Target, a SnoaL-like protein from Micromonosporaceae: METLTADRLAIADVVNRYFMAIDSRDWDRLRGCFTDDVEGIYEGVRVAGGIDRIMAFFTGRSPVRFPLEIVDLRASMHFIGNHFAEVTGDRAVAQTYAQAHLIDRPATGPRMRTRGLRYLDELVRVDGRWLISRREHVLDWMRRDELLVAPAAAD

Starting minibinder, 66 residues: MKLVGKMIVKNTDLKIYLFDDEEKDRYIIEILYYGEKFIFRLKKGQPLTEEEKKEAMLIAIGAVAF

Co-folded model of the target and the binder:
Amino acid sequence: METLTADRLAIADVVNRYFMAIDSRDWDRLRGCFTDDVEGIYEGVRVAGGIDRIMAFFTGRSPVRFPLEIVDLRASMHFIGNHFAEVTGDRAVAQTYAQAHLIDRPATGPRMRTRGLRYLDELVRVDGRWLISRREHVLDWMRRDELLVAPAAAD
Amino acid sequence: MKLVGKMIVKNTDLKIYLFDDEEKDRYIIEILYYGEKFIFRLKKGQPLTEEEKKEAMLIAIGAVAF
Repeated sequence: METLTADRLAIADVVNRYFMAIDSRDWDRLRGCFTDDVEGIYEGVRVAGGIDRIMAFFTGRSPVRFPLEIVDLRASMHFIGNHFAEVTGDRAVAQTYAQAHLIDRPATGPRMRTRGLRYLDELVRVDGRWLISRREHVLDWMRRDELLVAPAAAD
Repeated sequence: MKLVGKMIVKNTDLKIYLFDDEEKDRYIIEILYYGEKFIFRLKKGQPLTEEEKKEAMLIAIGAVAF
């Protein structure tokens, strides 16, 4: 039971490291959350197979061709909610509820999209570390708000 | 602009359109997602292959969904 408890804490830590990395645009740290053969499924679409493709998905920059010139997301902030992990040996499944706040700054002032979502993750233990091997994202709801103040764009 | 790629995701309100904007030598990716519209631009340089069009549309989903 202590080993299971330690594993469940370590798995929650991977998800939290993902949130911290994506929000700080720490792409090296973000890459470290996933296996090399990770699969990404967003809204029923297989958006990525393999670490290079999922990183292209997160950054909006293809490693094979031209980077996209995107309309910038100025900032993001992800909050973890309910989290469960079930561990079987060196494999695990986890579900995470989250709210993601995505901020942009159109000419009319800063605004925010808030996404209520779930991650359905599969994880494996690799060299003593838990890594996400399959990430499924399910959007449950979304709203938009105007903001009185917003953080500066991440550089 | 001329539509040159499209992706409609069943069971969600996610639609992705890829346009060739010849006047400005670029591609435009338009995503309609639960009442929101997102616009992304890609410098053309060379025409995209069919596989590259799909890749560009998939990558653009990440910019709005993560």

The site on the target includes strand residues around Y42 to V47 and R113 to R144, a helix bearing R53 and F57, and a long loop running on from G60. The binder meets it with a β-sheet, a helix and its C-terminal tail. Every structure here, and every gain, loss or tie, is a computational estimate, not a measurement.

Each mutant is built on the best design so far, called the reference, and compared with it. Residues belong to the binder unless marked as the target's.

## Mutant 1

Were the binder to carry I29->L, how would it fare against the target?

Prediction: Likely on par with the reference.

I29, on the third strand, only grazes target L68, and leucine makes no lasting contact. Backbone hydrogen bonds from R41 to target E69 and from V64 to target R115 disappear at no apparent cost. I29 stays.

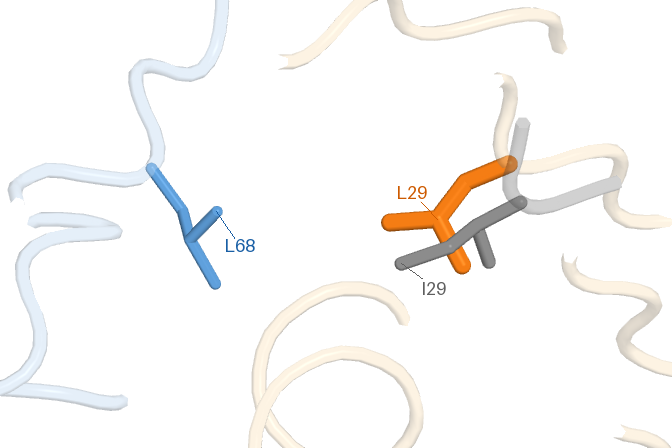
I29->L beside target L68, with the old side chain in gray, the new one in orange and the target in blue. The close-ups each come from a single predicted structure, whose polar contacts are dashed; only those that persist from model to model count as bonds in the text.

## Mutant 2

Does I61->L leave the binder's affinity intact?

Prediction: No, computed affinity actually rises sharply.

Both side chains rest against target F57 from the binder's helix, and the same two backbone bonds vanish as in mutant 1, so the contacts do not explain the gain. Leucine generally suits a helix better than β-branched isoleucine, and may also fit this hydrophobic patch more comfortably. L61 joins the reference.

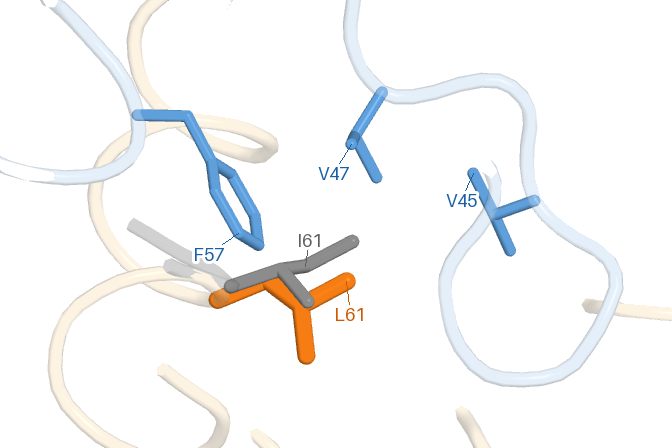
I61->L with target V45, V47 and F57.

## Mutant 3

What does A63->Q do to complex formation?

Prediction: Complex formation is favoured.

This helix alanine only brushes target I70, L102 and R113. Glutamine reaches target G60 and hydrogen-bonds to the backbone of target F57 and F58, while R41 regains its bond to target E69. A long polar side chain probably helps by satisfying exposed backbone groups where the target's helix ends. Q63 is carried forward.

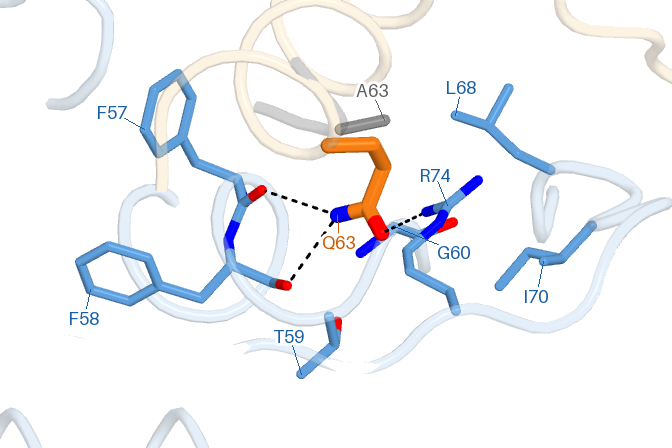
A63->Q with target F57, F58, G60 and I70.

## Mutant 4

Does L14->Y + E52->I + L61->K + V64->T compromise recognition of the target?

Prediction: Yes, recognition is compromised.

On the second strand, Y14 leans on target E43. In the helix, I52 trades a salt bridge with target R65 for contact with target F66, T64 makes a backbone bond to target R113, and K61 leaves target F57 for target Y42, V45 and V47. A charge in that hydrophobic patch and the missing salt bridge are both plausible costs, but neither is tested alone. The reference stands.

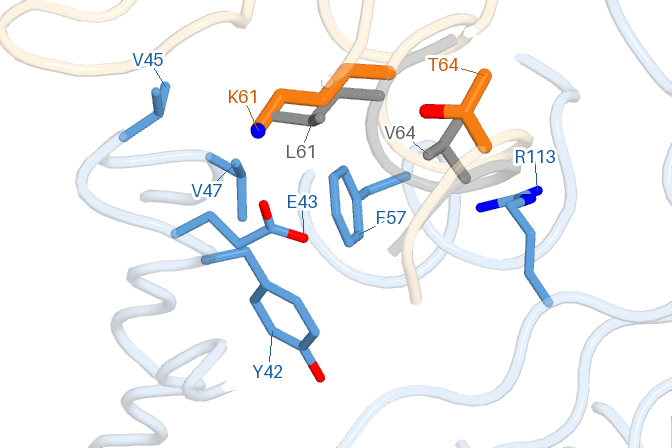
L61->K and V64->T with target Y42, V45, V47, F57 and R113.

## Mutant 5

How would a binder with I29->V compare with the reference?

Prediction: Likely about the same.

The shorter valine gives up a faint touch on target L68, and I59 slips off target S62. With leucine and valine both tolerated, position 29 seems to contribute little to the interface. Isoleucine remains.

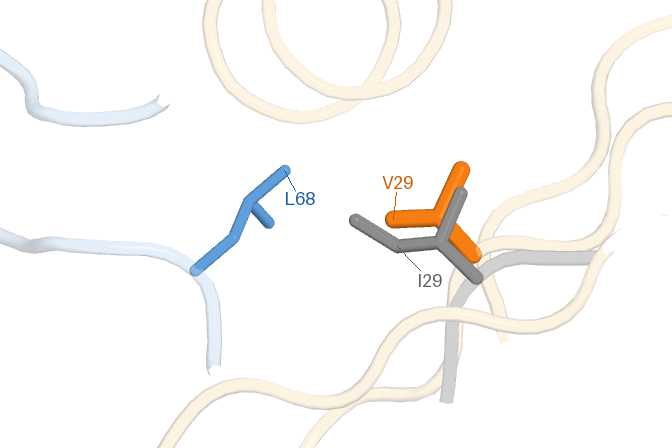
I29->V near target L68.

## Mutant 6

Does Q63->R preserve the binder's affinity?

Prediction: Yes, modelled affinity is intact.

Arginine keeps the hydrogen bond to the backbone of target F58 and lies against target G60 and I70. The bond to target F57 goes, as does one from A65 to target H137. Like glutamine, arginine is a long, flexible hydrogen-bond donor, which may be what counts here. Q63 is retained.

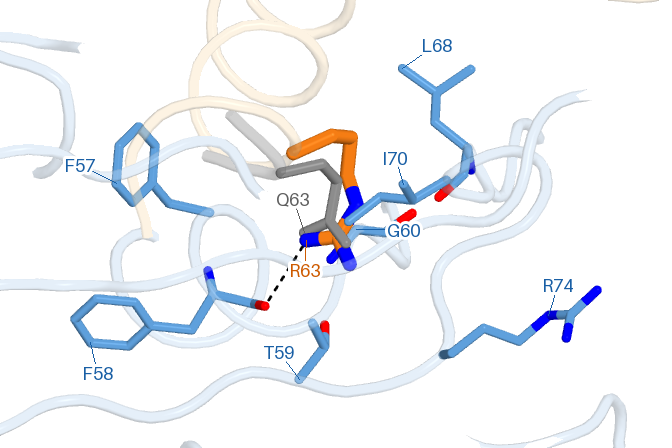
Q63->R with target F57, F58, G60 and I70.

## Mutant 7

How does Y33->A affect complex formation?

Prediction: Complex formation is strongly disfavoured.

From the third strand, Y33 hydrogen-bonds to target E43 and also covers target R115, L139 and M142. Alanine manages only a glancing contact with target M142. Although Y34 moves onto that methionine, losing both reach and a polar tip presumably costs too much. Y33 stays.

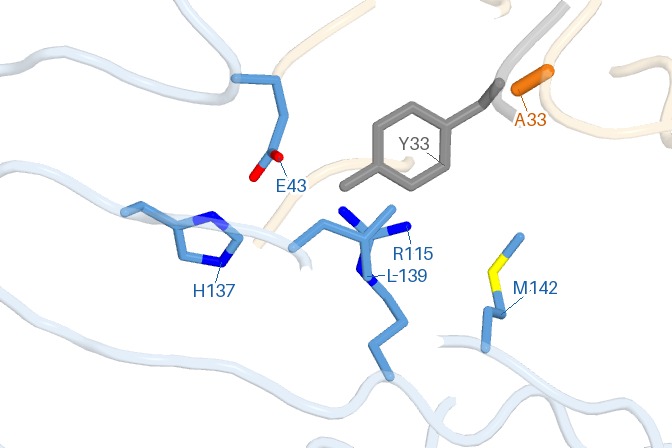
Y33->A with target E43, R115, L139 and M142.

## Mutant 8

Does E55->Y impair recognition of the target?

Prediction: No, recognition is unaffected.

In the helix, E55 hydrogen-bonds to target S62 and touches target F66. Tyrosine drops the bond but adds contact with target R53 and A56, while E51 forms a salt bridge with target R53. The gains and losses may simply cancel, and the reference is unchanged.

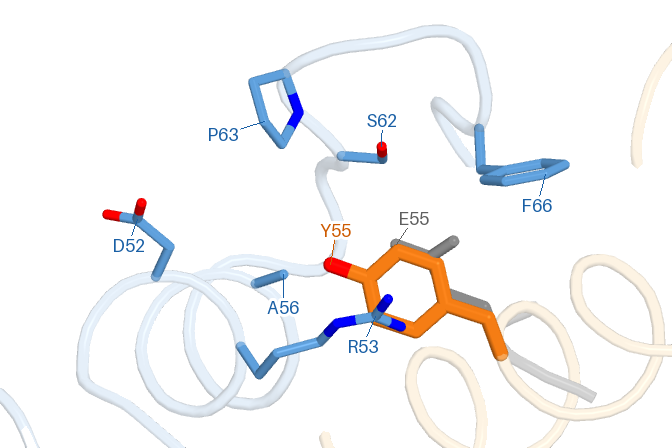
E55->Y with target R53, A56, S62 and F66.

## Mutant 9

Were the binder to carry A65->W, how would it fare?

Prediction: Likely worse than the reference.

At the end of the helix, A65 bonds through its backbone to target R115 and H137. Tryptophan spreads over target Y42, E43, V45, F57 and R115 and hydrogen-bonds to target E43. However, the bond to target H137 is lost, and Y33 leaves target R115 and L139. The large ring probably wins its contacts by disturbing existing ones. Alanine is kept.

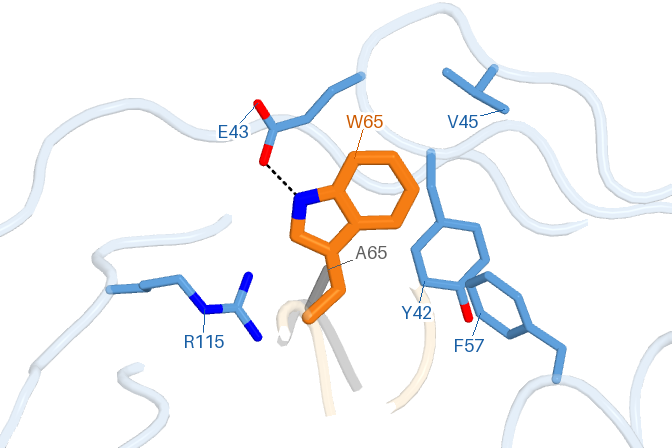
A65->W with target Y42, E43, V45, F57 and R115.

## Mutant 10

Does affinity survive Q63->Y unchanged?

Prediction: No, expected affinity drops steeply.

Tyrosine sits against target G60, L68 and I70 and bonds to the backbone of target G60, abandoning target F57 and F58. A65 also loses its bond to target H137, but that was tolerated with arginine. The likelier problem is that a rigid ring cannot reach target F58 as glutamine and arginine do. Q63 remains.

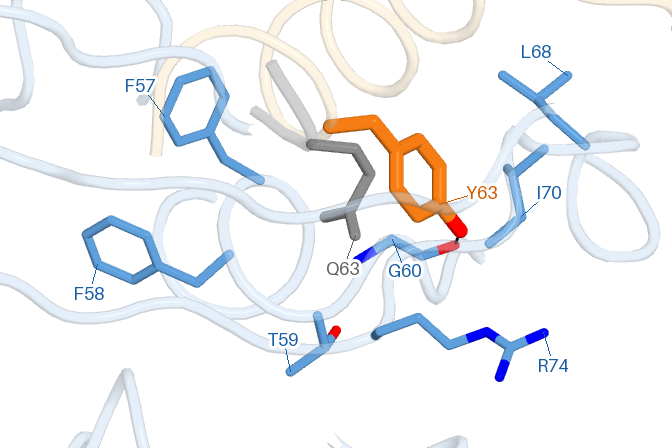
Q63->Y with target F57, F58, G60, L68 and I70.

## Mutant 11

What becomes of complex formation with M7->W + L42->F + A56->W + I59->Q?

Prediction: It is heavily disfavoured.

In the sheet, W7 reaches target V45 and F42 shifts from target F66 to target L68. In the helix, W56 presses on target R65 through L68, while Q59 loses isoleucine's hold on target F66 and L68. The bonds from R41 to target E69 and from Q63 to target F57 also break. Added bulk may displace the target's loop, though no single substitution can be blamed. None is kept.

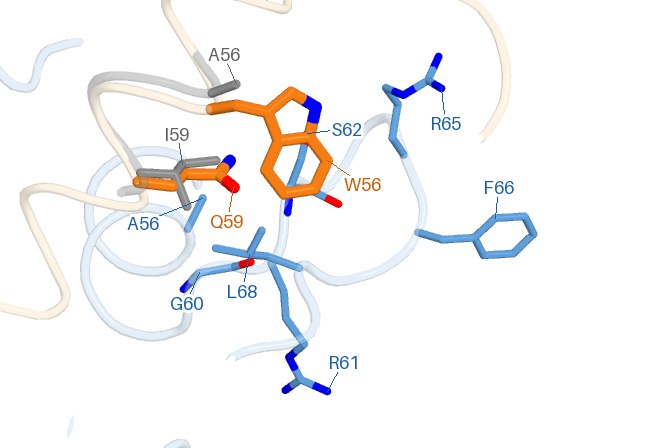
I59->Q and A56->W with target A56, G60, S62, R65, F66 and L68.

## Mutant 12

Does L14->A compromise recognition?

Prediction: Yes, recognition suffers badly.

L14 only skims target E43 and V45, so its direct contacts hardly explain the loss. With alanine there, Y33 stops lying against target R115 and L139, although it gains a hydrogen bond to target R115 and T12 gains one to target E43. Leucine may support the sheet that positions these residues. It stays.

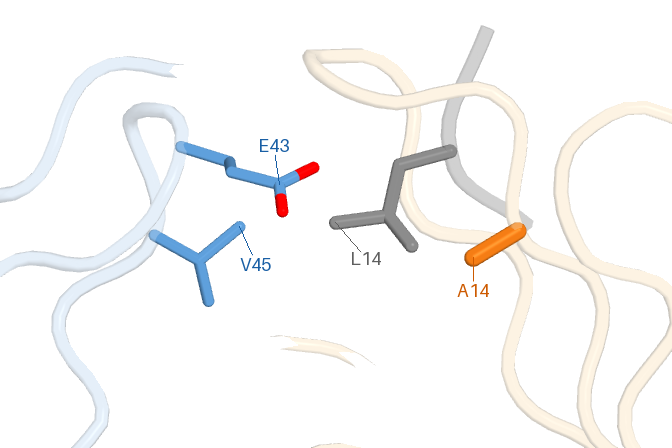
L14->A near target E43 and V45.

## Mutant 13

How would V9->I + F40->Y + K44->Y + Q63->N fare against the target?

Prediction: Likely worse than the reference.

On the first strand, I9 meets target V45 as valine did, and loop position 44 stays clear of the target. Y40, on the fourth strand, loses contact with target L68. Asparagine, one carbon shorter than glutamine, makes neither bond to the backbone of target F57 and F58. That fits a need for reach at 63, but the other substitutions may share the cost. The reference holds.

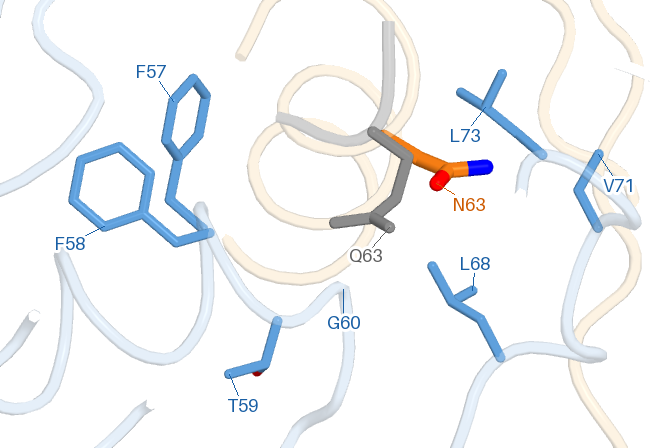
Q63->N with target F57, F58, G60 and L68.

## Mutant 14

Does Q46->Y + E51->D + E55->Q + I59->M leave affinity intact?

Prediction: No, modelled affinity actually increases.

Loop residue Y46 keeps the backbone bond to target R65 and now rests against that arginine too. In the helix, D51 forms a salt bridge with target R53 where E51 had no steady partner, and Q55 leaves target S62 and F66 for target R53. Flexible M59 follows the target's loop, adding target R61 while releasing target F66. Closer engagement of the arginines may explain the gain, but the credit belongs to the set. All four enter the reference.

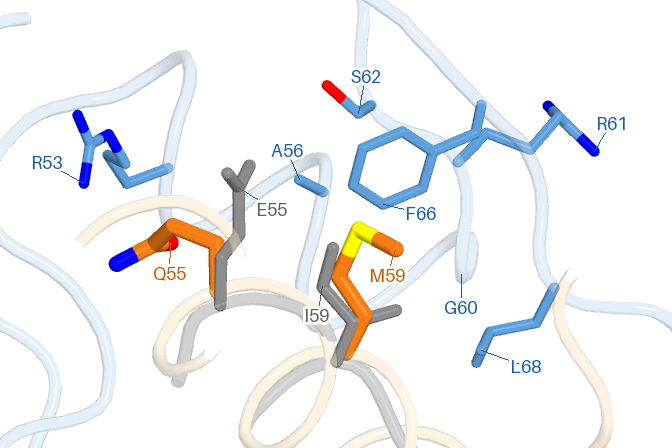
I59->M and E55->Q with target R53, A56, G60, R61, S62 and L68.

## Mutant 15

What is the effect of Y33->Q on complex formation?

Prediction: Complex formation is essentially unaffected.

Glutamine hydrogen-bonds to target E43 and R115 and still touches target M142, although both it and Y34 lose target L139. Set beside the alanine result, this suggests that position 33 needs length and a polar end more than an aromatic ring. Y33 is retained.

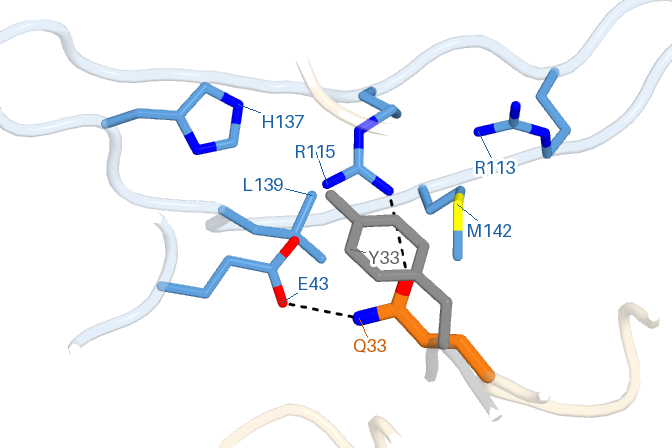
Y33->Q with target E43, R115, L139 and M142.

## Mutant 16

Does Y46->R + Q55->E + M59->E + A65->V weaken recognition?

Prediction: No, recognition is about the same.

R46 lets go of target R65, but E59 forms a salt bridge with it, while giving up methionine's other contacts along the target's loop. E55 takes over the salt bridge to target R53 from D51. V65 touches target Y42 and E43 and, unlike tryptophan, keeps both backbone bonds. These exchanges appear to balance, and none is adopted.

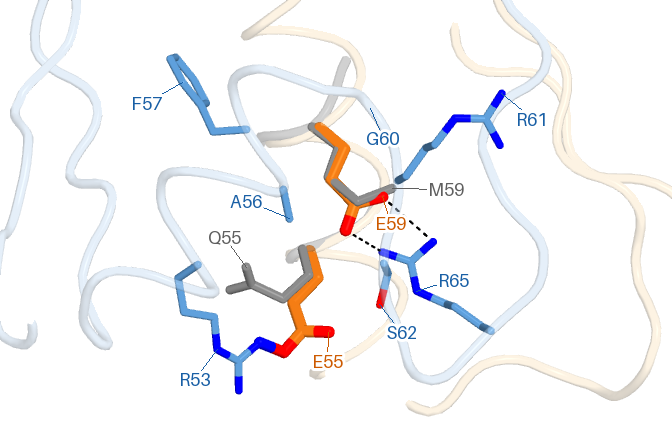
M59->E and Q55->E with target R53, A56, S62 and R65.

## Mutant 17

Were the binder to carry Y46->E + L48->F + D51->W + A60->L, how would it compare?

Prediction: Likely far worse than the reference.

E46 loses hold of target R65 despite its opposite charge, and W51 forfeits the salt bridge to target R53. Loop residue F48 reaches target F66, which L42 leaves, and helix residue L60 finds no steady partner. R41 also detaches from target E69. Losing several links at once is a plausible cause, though their shares are unknown. The set is discarded.

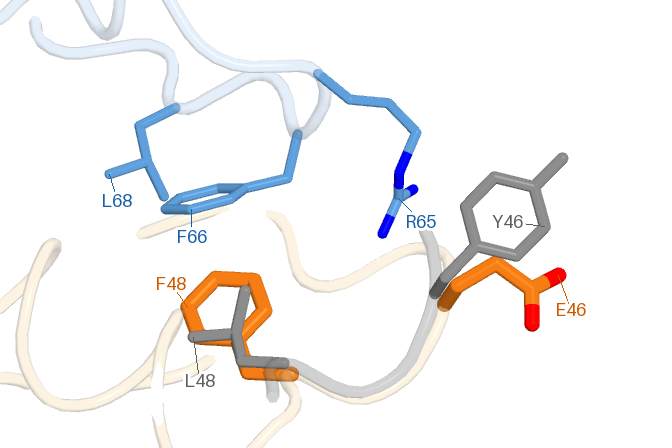
L48->F and Y46->E with target R65, F66 and L68.

## What the target wants

The best design is mutant 14, which carries Q46->Y + E51->D + E55->Q + I59->M + L61->L's leucine from I61->L + A63->Q. It is predicted to bind far better than the start, with a confidently modelled interface.

Final sequence: MKLVGKMIVKNTDLKIYLFDDEEKDRYIIEILYYGEKFIFRLKKGYPLTEDEKKQAMLMALGQVAF

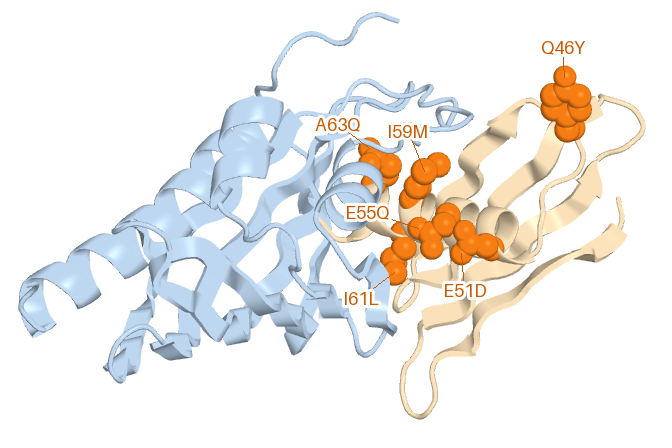
The final complex, with the target in pale blue, the binder in pale orange and side chains that differ from the start as orange spheres.

The predictions favour leucine at 61 against target F57, and a long, flexible donor at 63, glutamine or arginine, for the backbone of target F58. Position 33 does well with tyrosine or glutamine reaching target E43 and R115. Leucine is worth keeping at 14, and a small residue at 65 preserves the backbone bonds to target R115 and H137.

With less certainty, because they changed only in groups, the predictions favour acidic partners for target R53 and R65, supplied by D51 and E52, along with Y46 and M59 against the target's loop. F66, never varied, nestles among target I22, H78 and L102. Positions 29 and 55 tolerate the alternatives tried.

The substitutions to avoid are alanine at 14 or 33, tyrosine at 63 and tryptophan at 65. Lysine at 61 and several bulky additions near the target's loop are also suspect. On this target, the models reward side chains that fit and preserve their neighbours' contacts more than those that simply touch more surface.